# Shaping a nanobody against CutA

How does a protein grip a surface whose side chains offer little to hold? This site on CutA, a divalent-cation tolerance protein from Hyphomicrobium, combines alanine-rich helices with loops and scattered charges. A binder must cover the nonpolar patches while accommodating the polar groups between them.

Target sequence: MSTNDKPPSRDIEEEPATPAGDVVMIYATFPDRSAALALGRELVEQGLAGCINVLPAMTSIYVWKGETETAEEAVLIAKLSRQGADRAVAHIVANHPYETPAVLVVPVVGGSSDYLNWVVGGTRP

Starting nanobody, numbered sequentially along its chain: QVQLVESGGGLVQPGGSLRLSCAASGFTIDTAAMGWYRQAPGKQRELVARFFGGKTAYYADSVKGRFTISGDNAKNTVYLQMNSLKPEDTAVYYCNARVIVYTPLVLVETYWGQGTQVTVSS

Backbone model:
């Protein structure tokens, strides 16, 4: 019968690492850079994302009515807590220029602890 | 029940102007993402203009500088001011609302008006 009652030594005021599973990325496509930026800014300002990135150009290739189509688009990447994912998806879909926008939630399986903590701290529940 | 009723369409000469109205009922427009789309014969429906959340407006490239979206919360109405109209602006114009519903699930409900015809003829 032995109780180990030594206090744990911890760095002053440091938070525990955020598990990667508490963070997701949202991948969404837009007709142009300005649309992605406008919506991305809104996500950050409303606390729906910890941060966003915009890739201003990409080429989409898809089949439409039996023909292969090519389009130039932009990509929004949003990083946020998993708990906020449904709200962020709803906001992107509601404000999206396309009738059926591509909006995907991608799990984050790892990353730097300070960055993951920062992302979660910037996302409202 | 949610309804969107467009009005203000018509026949206009090139270079002319029209103002479309979308009267909303069953929700308040400041709680929804509002926009305008159009569909020309044989074409897919396309965005014309919409609000992003806090009143930032987004416009399709084909209408930038000529069209202005605005809202009047007191009348629960969204407008599309269309200036310098061109024949290629001929289409049925639709009001669109997307409403985020907060239940145990977060859902987006989408509503369309009946459309109003705009014809720009030479």
């Amino acid at each position: 019968m032995s109780t180990n009652d030594k206090p744990p030594s911890r760095d002053i005021e440091e938070e525990p690492a955020t598990p990667a599973g508490d963070v997701v990325m949202i991948y969404a496509t837009f007709p142009d850079r300005s649309a992605a930026l406008a919506l991305g800014r809104e996500l950050v300002e409303q606390g729906l994302a910890g941060c966003i990135n915009v890739l201003p150009a990409m080429t989409s290739i898809y089949v439409w009515k039996g023909e292969t189509e090519t389009a130039e688009e932009a990509v929004l990447i949003a990083k946020l807590s998993r708990q906020g994912a449904d709200r962020a998806v709803a906001h992107i879909v509601a404000n999206h220029p396309y009738e059926t926008p591509a909006v995907l939630v991608v799990p984050v399986v790892g990353g730097s602890s300070d960055y993951l903590n920062w992302v979660v701290g910037g996302t409202r529940p | 029940q949610v309804q969107l009723v467009e009005s203000g369409g018509g026949l206009v000469q090139p270079g002319g102007s029209l103002r479309l109205s979308c009267a909303a009922s069953g929700f308040t427009i400041d709680t929804a993402a509002m926009g305008w789309y159009r569909q020309a014969p044989g074409k897919q429906r396309e965005l014309v203009a919409r609000f992003f959340g806090g009143k930032t407006a987004y416009y399709a490239d084909s209408v930038k500088g000529r069209f202005t979206i605005s809202g009047d919360n007191a009348k629960n109405t969204v407008y599309l001011q269309m200036n310098s109209l061109k024949p290629e602006d001929t289409a049925v114009y639709y009001c669109n609302a997307r409403v985020i519903v907060y239940t145990p699930l977060v859902l987006v409900e989408t509503y369309w008006g009946q459309g109003t015809q705009v014809t720009v003829s030479s």

All structures and binding outcomes here are computed predictions, not measurements. Each variant is built on and compared with the incumbent, the best design so far, and its mutations are kept only if it takes that place.

## T56N

Binder Thr56, in CDR2, has no steady target contact. In this model, T56N appears to leave the binder worse at binding. No reliable complex emerges, and the contacts do not explain why.

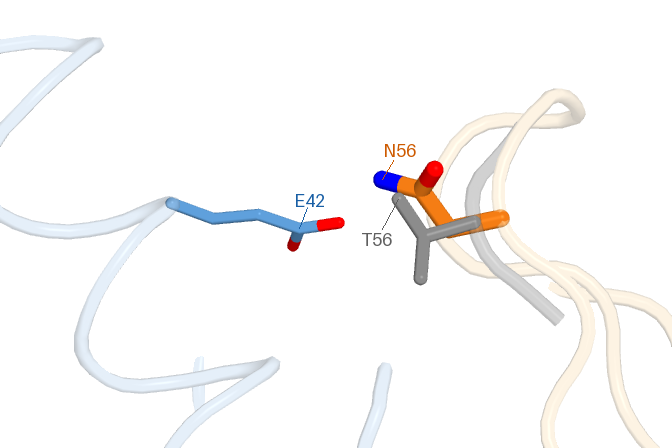
T56N near target Glu42, with the old side chain gray, the new one orange and target residues blue. The close-ups each come from a single predicted structure, whose polar contacts are dashed; only those that persist from model to model count as bonds in the text.

## F52I

In CDR2, Phe52 lies against target Ala35, Ala38, Leu39 and Asn95. Predicted binding after F52I improves greatly, and this variant becomes the incumbent.

Ile52 keeps both alanines and trades the other contacts for target Pro97. The smaller, branched side chain probably fits better between helix and loop. The gain comes despite lost polar contacts, including binder Arg45's salt bridge to target Glu99.

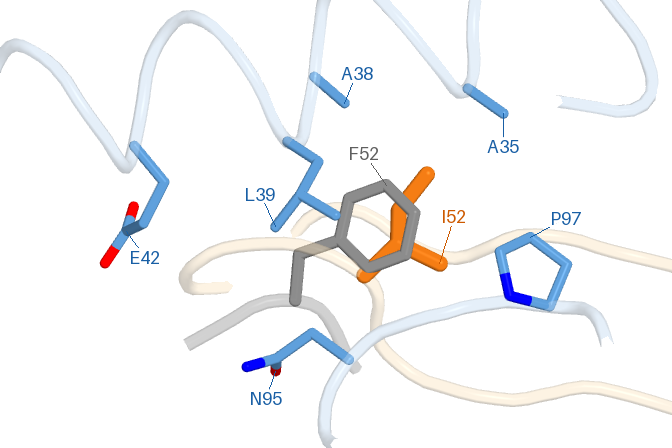
F52I with target Ala35, Ala38, Leu39, Asn95 and Pro97.

## I52L/R98T/V108A

Alongside Ile52, two CDR3 residues change. Arg98 hydrogen-bonds to the target backbone at Val93, Ala94, His96 and Tyr98 and pairs with Glu99, while binder Val108 covers target Ala90, Val93 and Ala94.

Carrying I52L/R98T/V108A, the binder is severely impaired in predicted binding and has no dependable placement. Losing arginine's hydrogen bonds is a plausible cause, but the three effects cannot be separated.

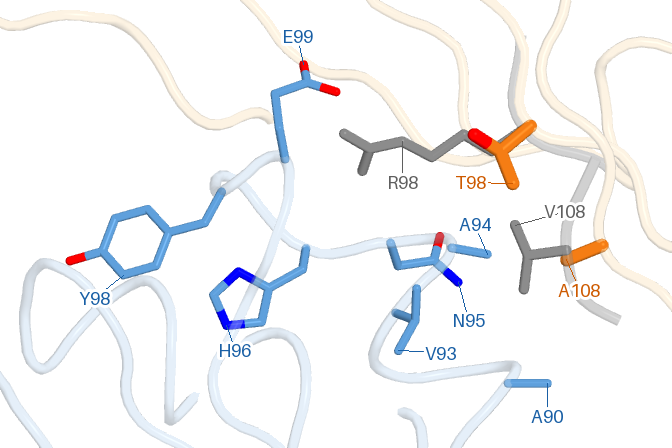
R98T and V108A laid onto the incumbent's pose, near target Ala90, Val93, Ala94 and Glu99.

## R98Y

Here the binder's backbone-contacting Arg98 changes alone. Swapping in tyrosine is expected to give a much weaker binder, with no convincing bound arrangement. Arginine's guanidinium group can donate hydrogen bonds to several carbonyls at once, which a neutral phenol presumably cannot imitate.

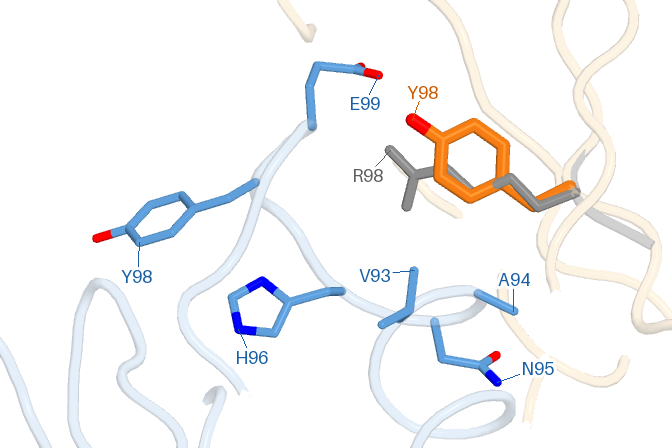
R98Y laid onto the incumbent's pose, beside target Val93 through Glu99.

## G53Y/I100T/Y102F

Gly53 in CDR2 grazes target Glu42. In CDR3, Ile100 rests on target Ala90 and Ala94, and Tyr102 on target Arg87. With G53Y/I100T/Y102F, modelled binding appears sharply diminished, and the geometry is uncertain. Crowding at the former glycine or poorer nonpolar cover from threonine could contribute.

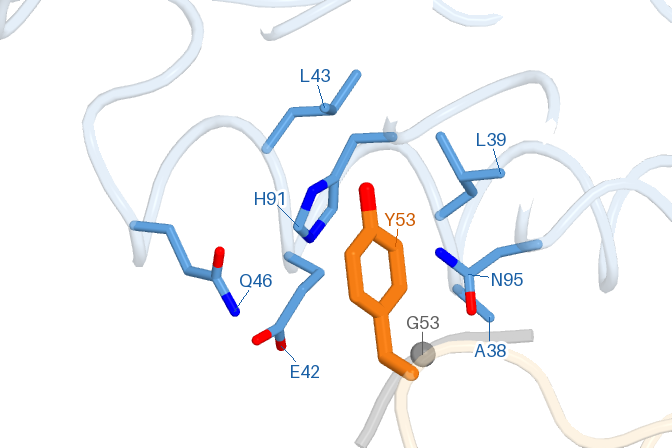
G53Y with target Ala38, Leu39, Glu42 and Asn95.

## V108I

Binder Val108 sits over target Ala90, Val93 and Ala94. Modelled with the target, the V108I variant seems to bind about equally well, so valine stays. Isoleucine touches the same residues, suggesting that the extra carbon fits but adds little.

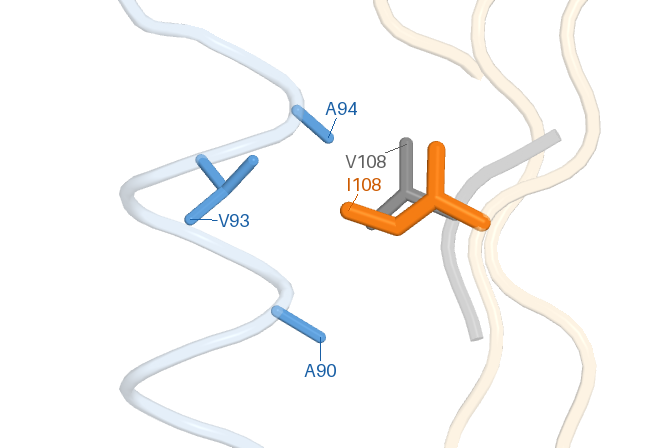
V108I with target Ala90, Val93 and Ala94.

## Y58A/R98Y/Y102F

Tyr58 in CDR2 contacts target Pro31, Ala35 and Pro97. Binder Arg98 holds the target backbone, and Tyr102 meets target Arg87. In this model, Y58A/R98Y/Y102F leaves binding far worse, without a trustworthy complex. R98Y alone is already very damaging, so we learn little about its companions.

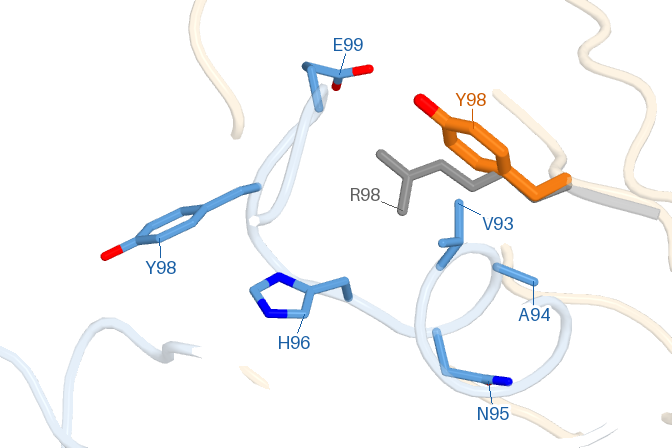
R98Y from this variant, laid onto the incumbent's pose beside target Val93 through Glu99.

## T56Q/I100M/V106L

In the incumbent, Thr56 touches target Ala38, Ile100 covers target Ala90 and Ala94, and CDR3's Val106 meets target Asp86. Predicted binding after T56Q/I100M/V106L deteriorates.

Met100 keeps both alanines, but Gln56 only brushes target Ala38 and Glu42, and Leu106 has no lasting contact. Looser packing may outweigh the polar contacts gained elsewhere.

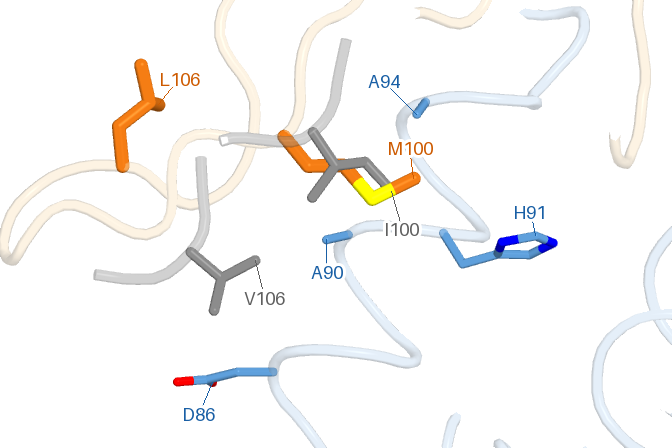
I100M and V106L with target Asp86, Ala90, His91 and Ala94.

## I52F/G54E/Y102D

Binder Ile52 spans target Ala35, Ala38 and Pro97, nearby Gly54 skims target Glu42, and Tyr102 leans on target Arg87. Carrying I52F/G54E/Y102D, the binder is impaired in predicted binding.

Asp102 forms a salt bridge with target Arg87, but Glu54 finds no steady partner and Phe52 lacks the contacts with target Ala35 and Pro97. Reversing the favorable F52I mutation likely explains at least part of the decline.

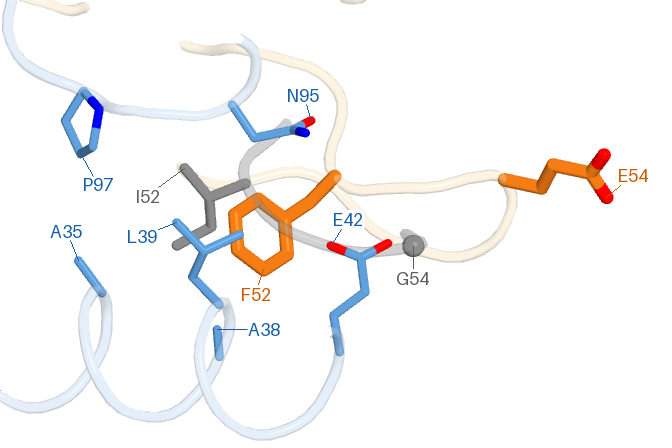
I52F and G54E with target Ala35, Ala38, Leu39, Glu42, Asn95 and Pro97.

## Y58W

The ring of binder Tyr58 lies on target Pro31, Ala35 and Pro97. Swapping in tryptophan is predicted to give a comparable binder, so tyrosine stays. Trp58 keeps both prolines, loses Ala35 and hydrogen-bonds to target Asp32, perhaps an even trade.

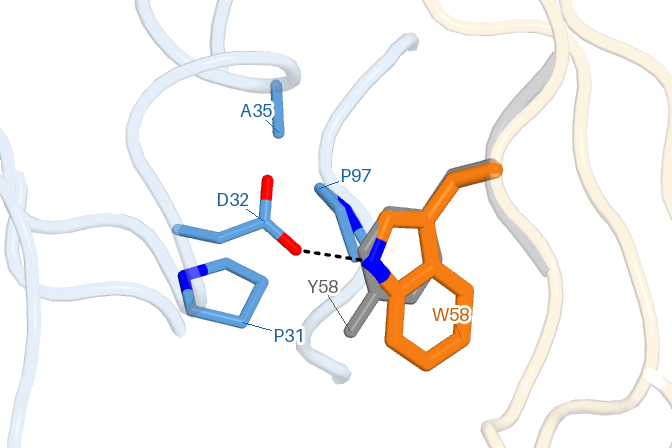
Y58W with target Pro31, Asp32, Ala35 and Pro97.

## F51N/I52T/I100F

Phe51 in CDR2 lightly touches target Asn95, while binder Ile52 and Ile100 cover alanines on the target helices. With F51N/I52T/I100F, computed binding appears greatly diminished, and no pose is credible. Added polarity at 51 and 52, or added bulk at 100, might be responsible.

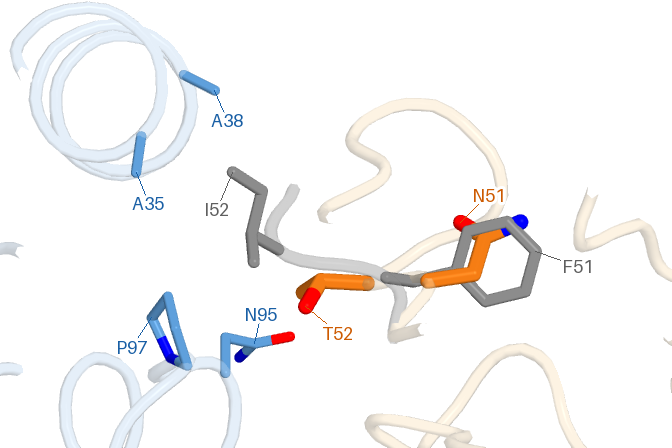
I52T and F51N laid onto the incumbent's pose, near target Ala35, Ala38, Asn95 and Pro97.

## A33S/T56N/T103A

Ala33 in CDR1 nestles against target Ala94 and Asn95. Binder Thr56 touches target Ala38, and Thr103 in CDR3 has no steady contact. The modelled A33S/T56N/T103A variant seems a stronger binder and becomes the incumbent.

Ser33 keeps its packing and adds hydrogen bonds to target Asn95 and the Ala94 backbone. Asn56 still meets target Ala38, and Ala103 remains unengaged. The new hydroxyl is an attractive explanation, though its effect is not isolated. Notice that T56N, unfavorable alone in the starting design, is carried forward in this different context.

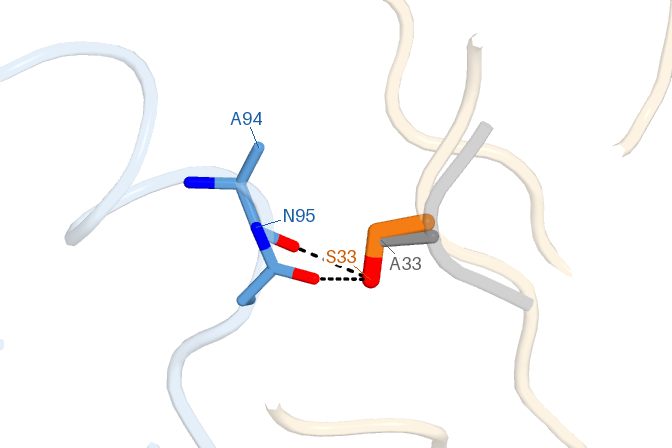
A33S with target Ala94 and Asn95.

## S33N

Binder Ser33 hydrogen-bonds to target Ala94 and Asn95. In this model, S33N appears to leave the binder far worse at binding. Asn33 retains the packing and the Asn95 bond but loses the bond to Ala94's backbone, and binder Gly54 loses its backbone bond to target Glu42. The larger amide probably disturbs a close fit.

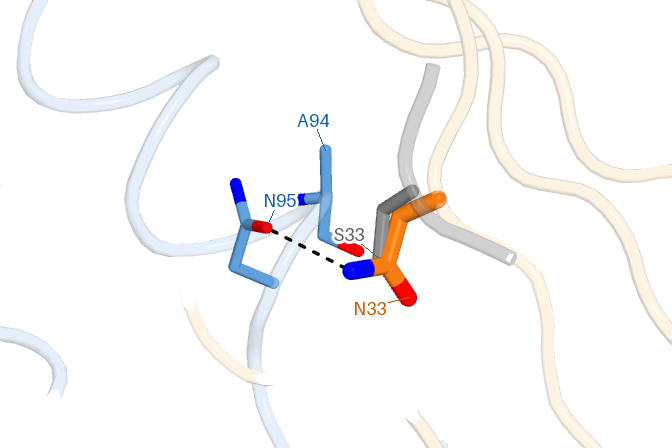
S33N with target Ala94 and Asn95.

## R98L

In this incumbent, Arg98 bonds to the backbone of target Val93, Ala94 and His96. Predicted binding after R98L deteriorates steeply, leaving no reliable complex. Leucine's side chain donates no hydrogen bonds, so nonpolar contact alone seems insufficient here.

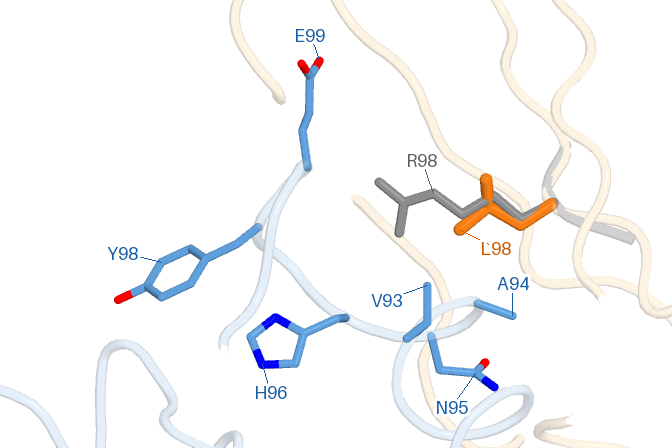
R98L laid onto the incumbent's pose, beside target Val93 through Glu99.

## S33R/G53A/Y58F

Binder Ser33 engages target Ala94 and Asn95, Gly53 grazes target Glu42 and Asn95, and Tyr58 covers target Pro31, Ala35 and Pro97. Carrying S33R/G53A/Y58F, the binder is heavily impaired in predicted binding and cannot be placed with confidence. Arginine may overfill position 33, consistent with S33N, although the other mutations could contribute.

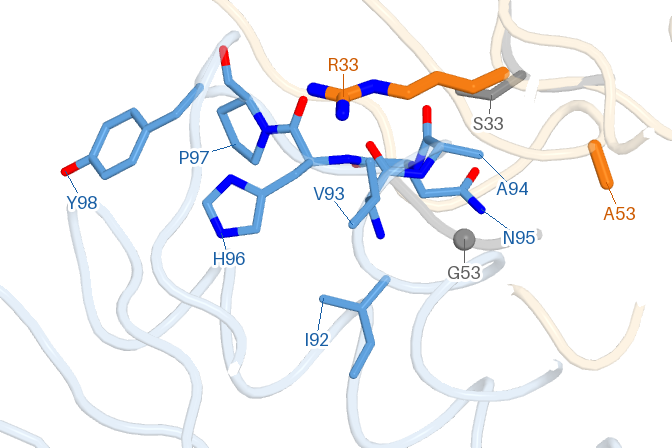
S33R and G53A laid onto the incumbent's pose, beside target Ile92 through Tyr98.

## What this target asks of a binder

The best design carries A33S/F52I/T56N/T103A. It is predicted to bind far better than the start, with moderate confidence in its interface.

Final sequence: QVQLVESGGGLVQPGGSLRLSCAASGFTIDTASMGWYRQAPGKQRELVARFIGGKNAYYADSVKGRFTISGDNAKNTVYLQMNSLKPEDTAVYYCNARVIVYAPLVLVETYWGQGTQVTVSS

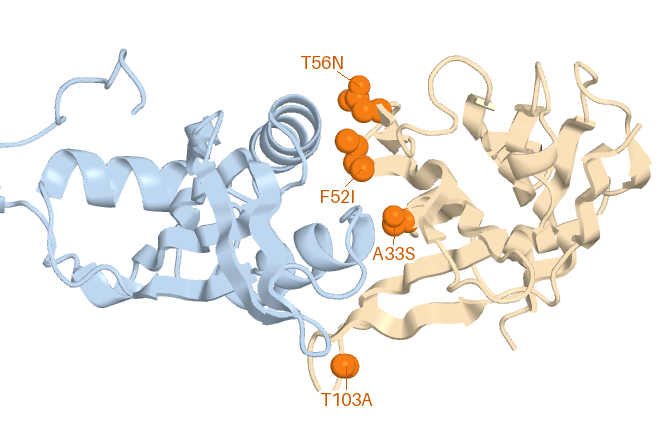
The final complex, with the target pale blue, the binder pale orange and the A33S/F52I/T56N/T103A side chains as orange spheres.

The predictions favor hydrogen-bond donors directed at the target backbone around Ala94: arginine at binder position 98 and a small serine at 33. Around these, they favor aliphatic cover for the helical alanines, with isoleucine at 52 and valine or isoleucine at 108. Either tyrosine or tryptophan at 58 suits the target prolines. Binder Gly53, Gly54, Ile100, Tyr102 and Val106 are reasonable to keep, though none is tested alone.

The predictions argue against replacing Arg98, enlarging Ser33 or restoring phenylalanine at 52. They also caution against trading fit for salt bridges, which appear even in variants expected to bind more weakly.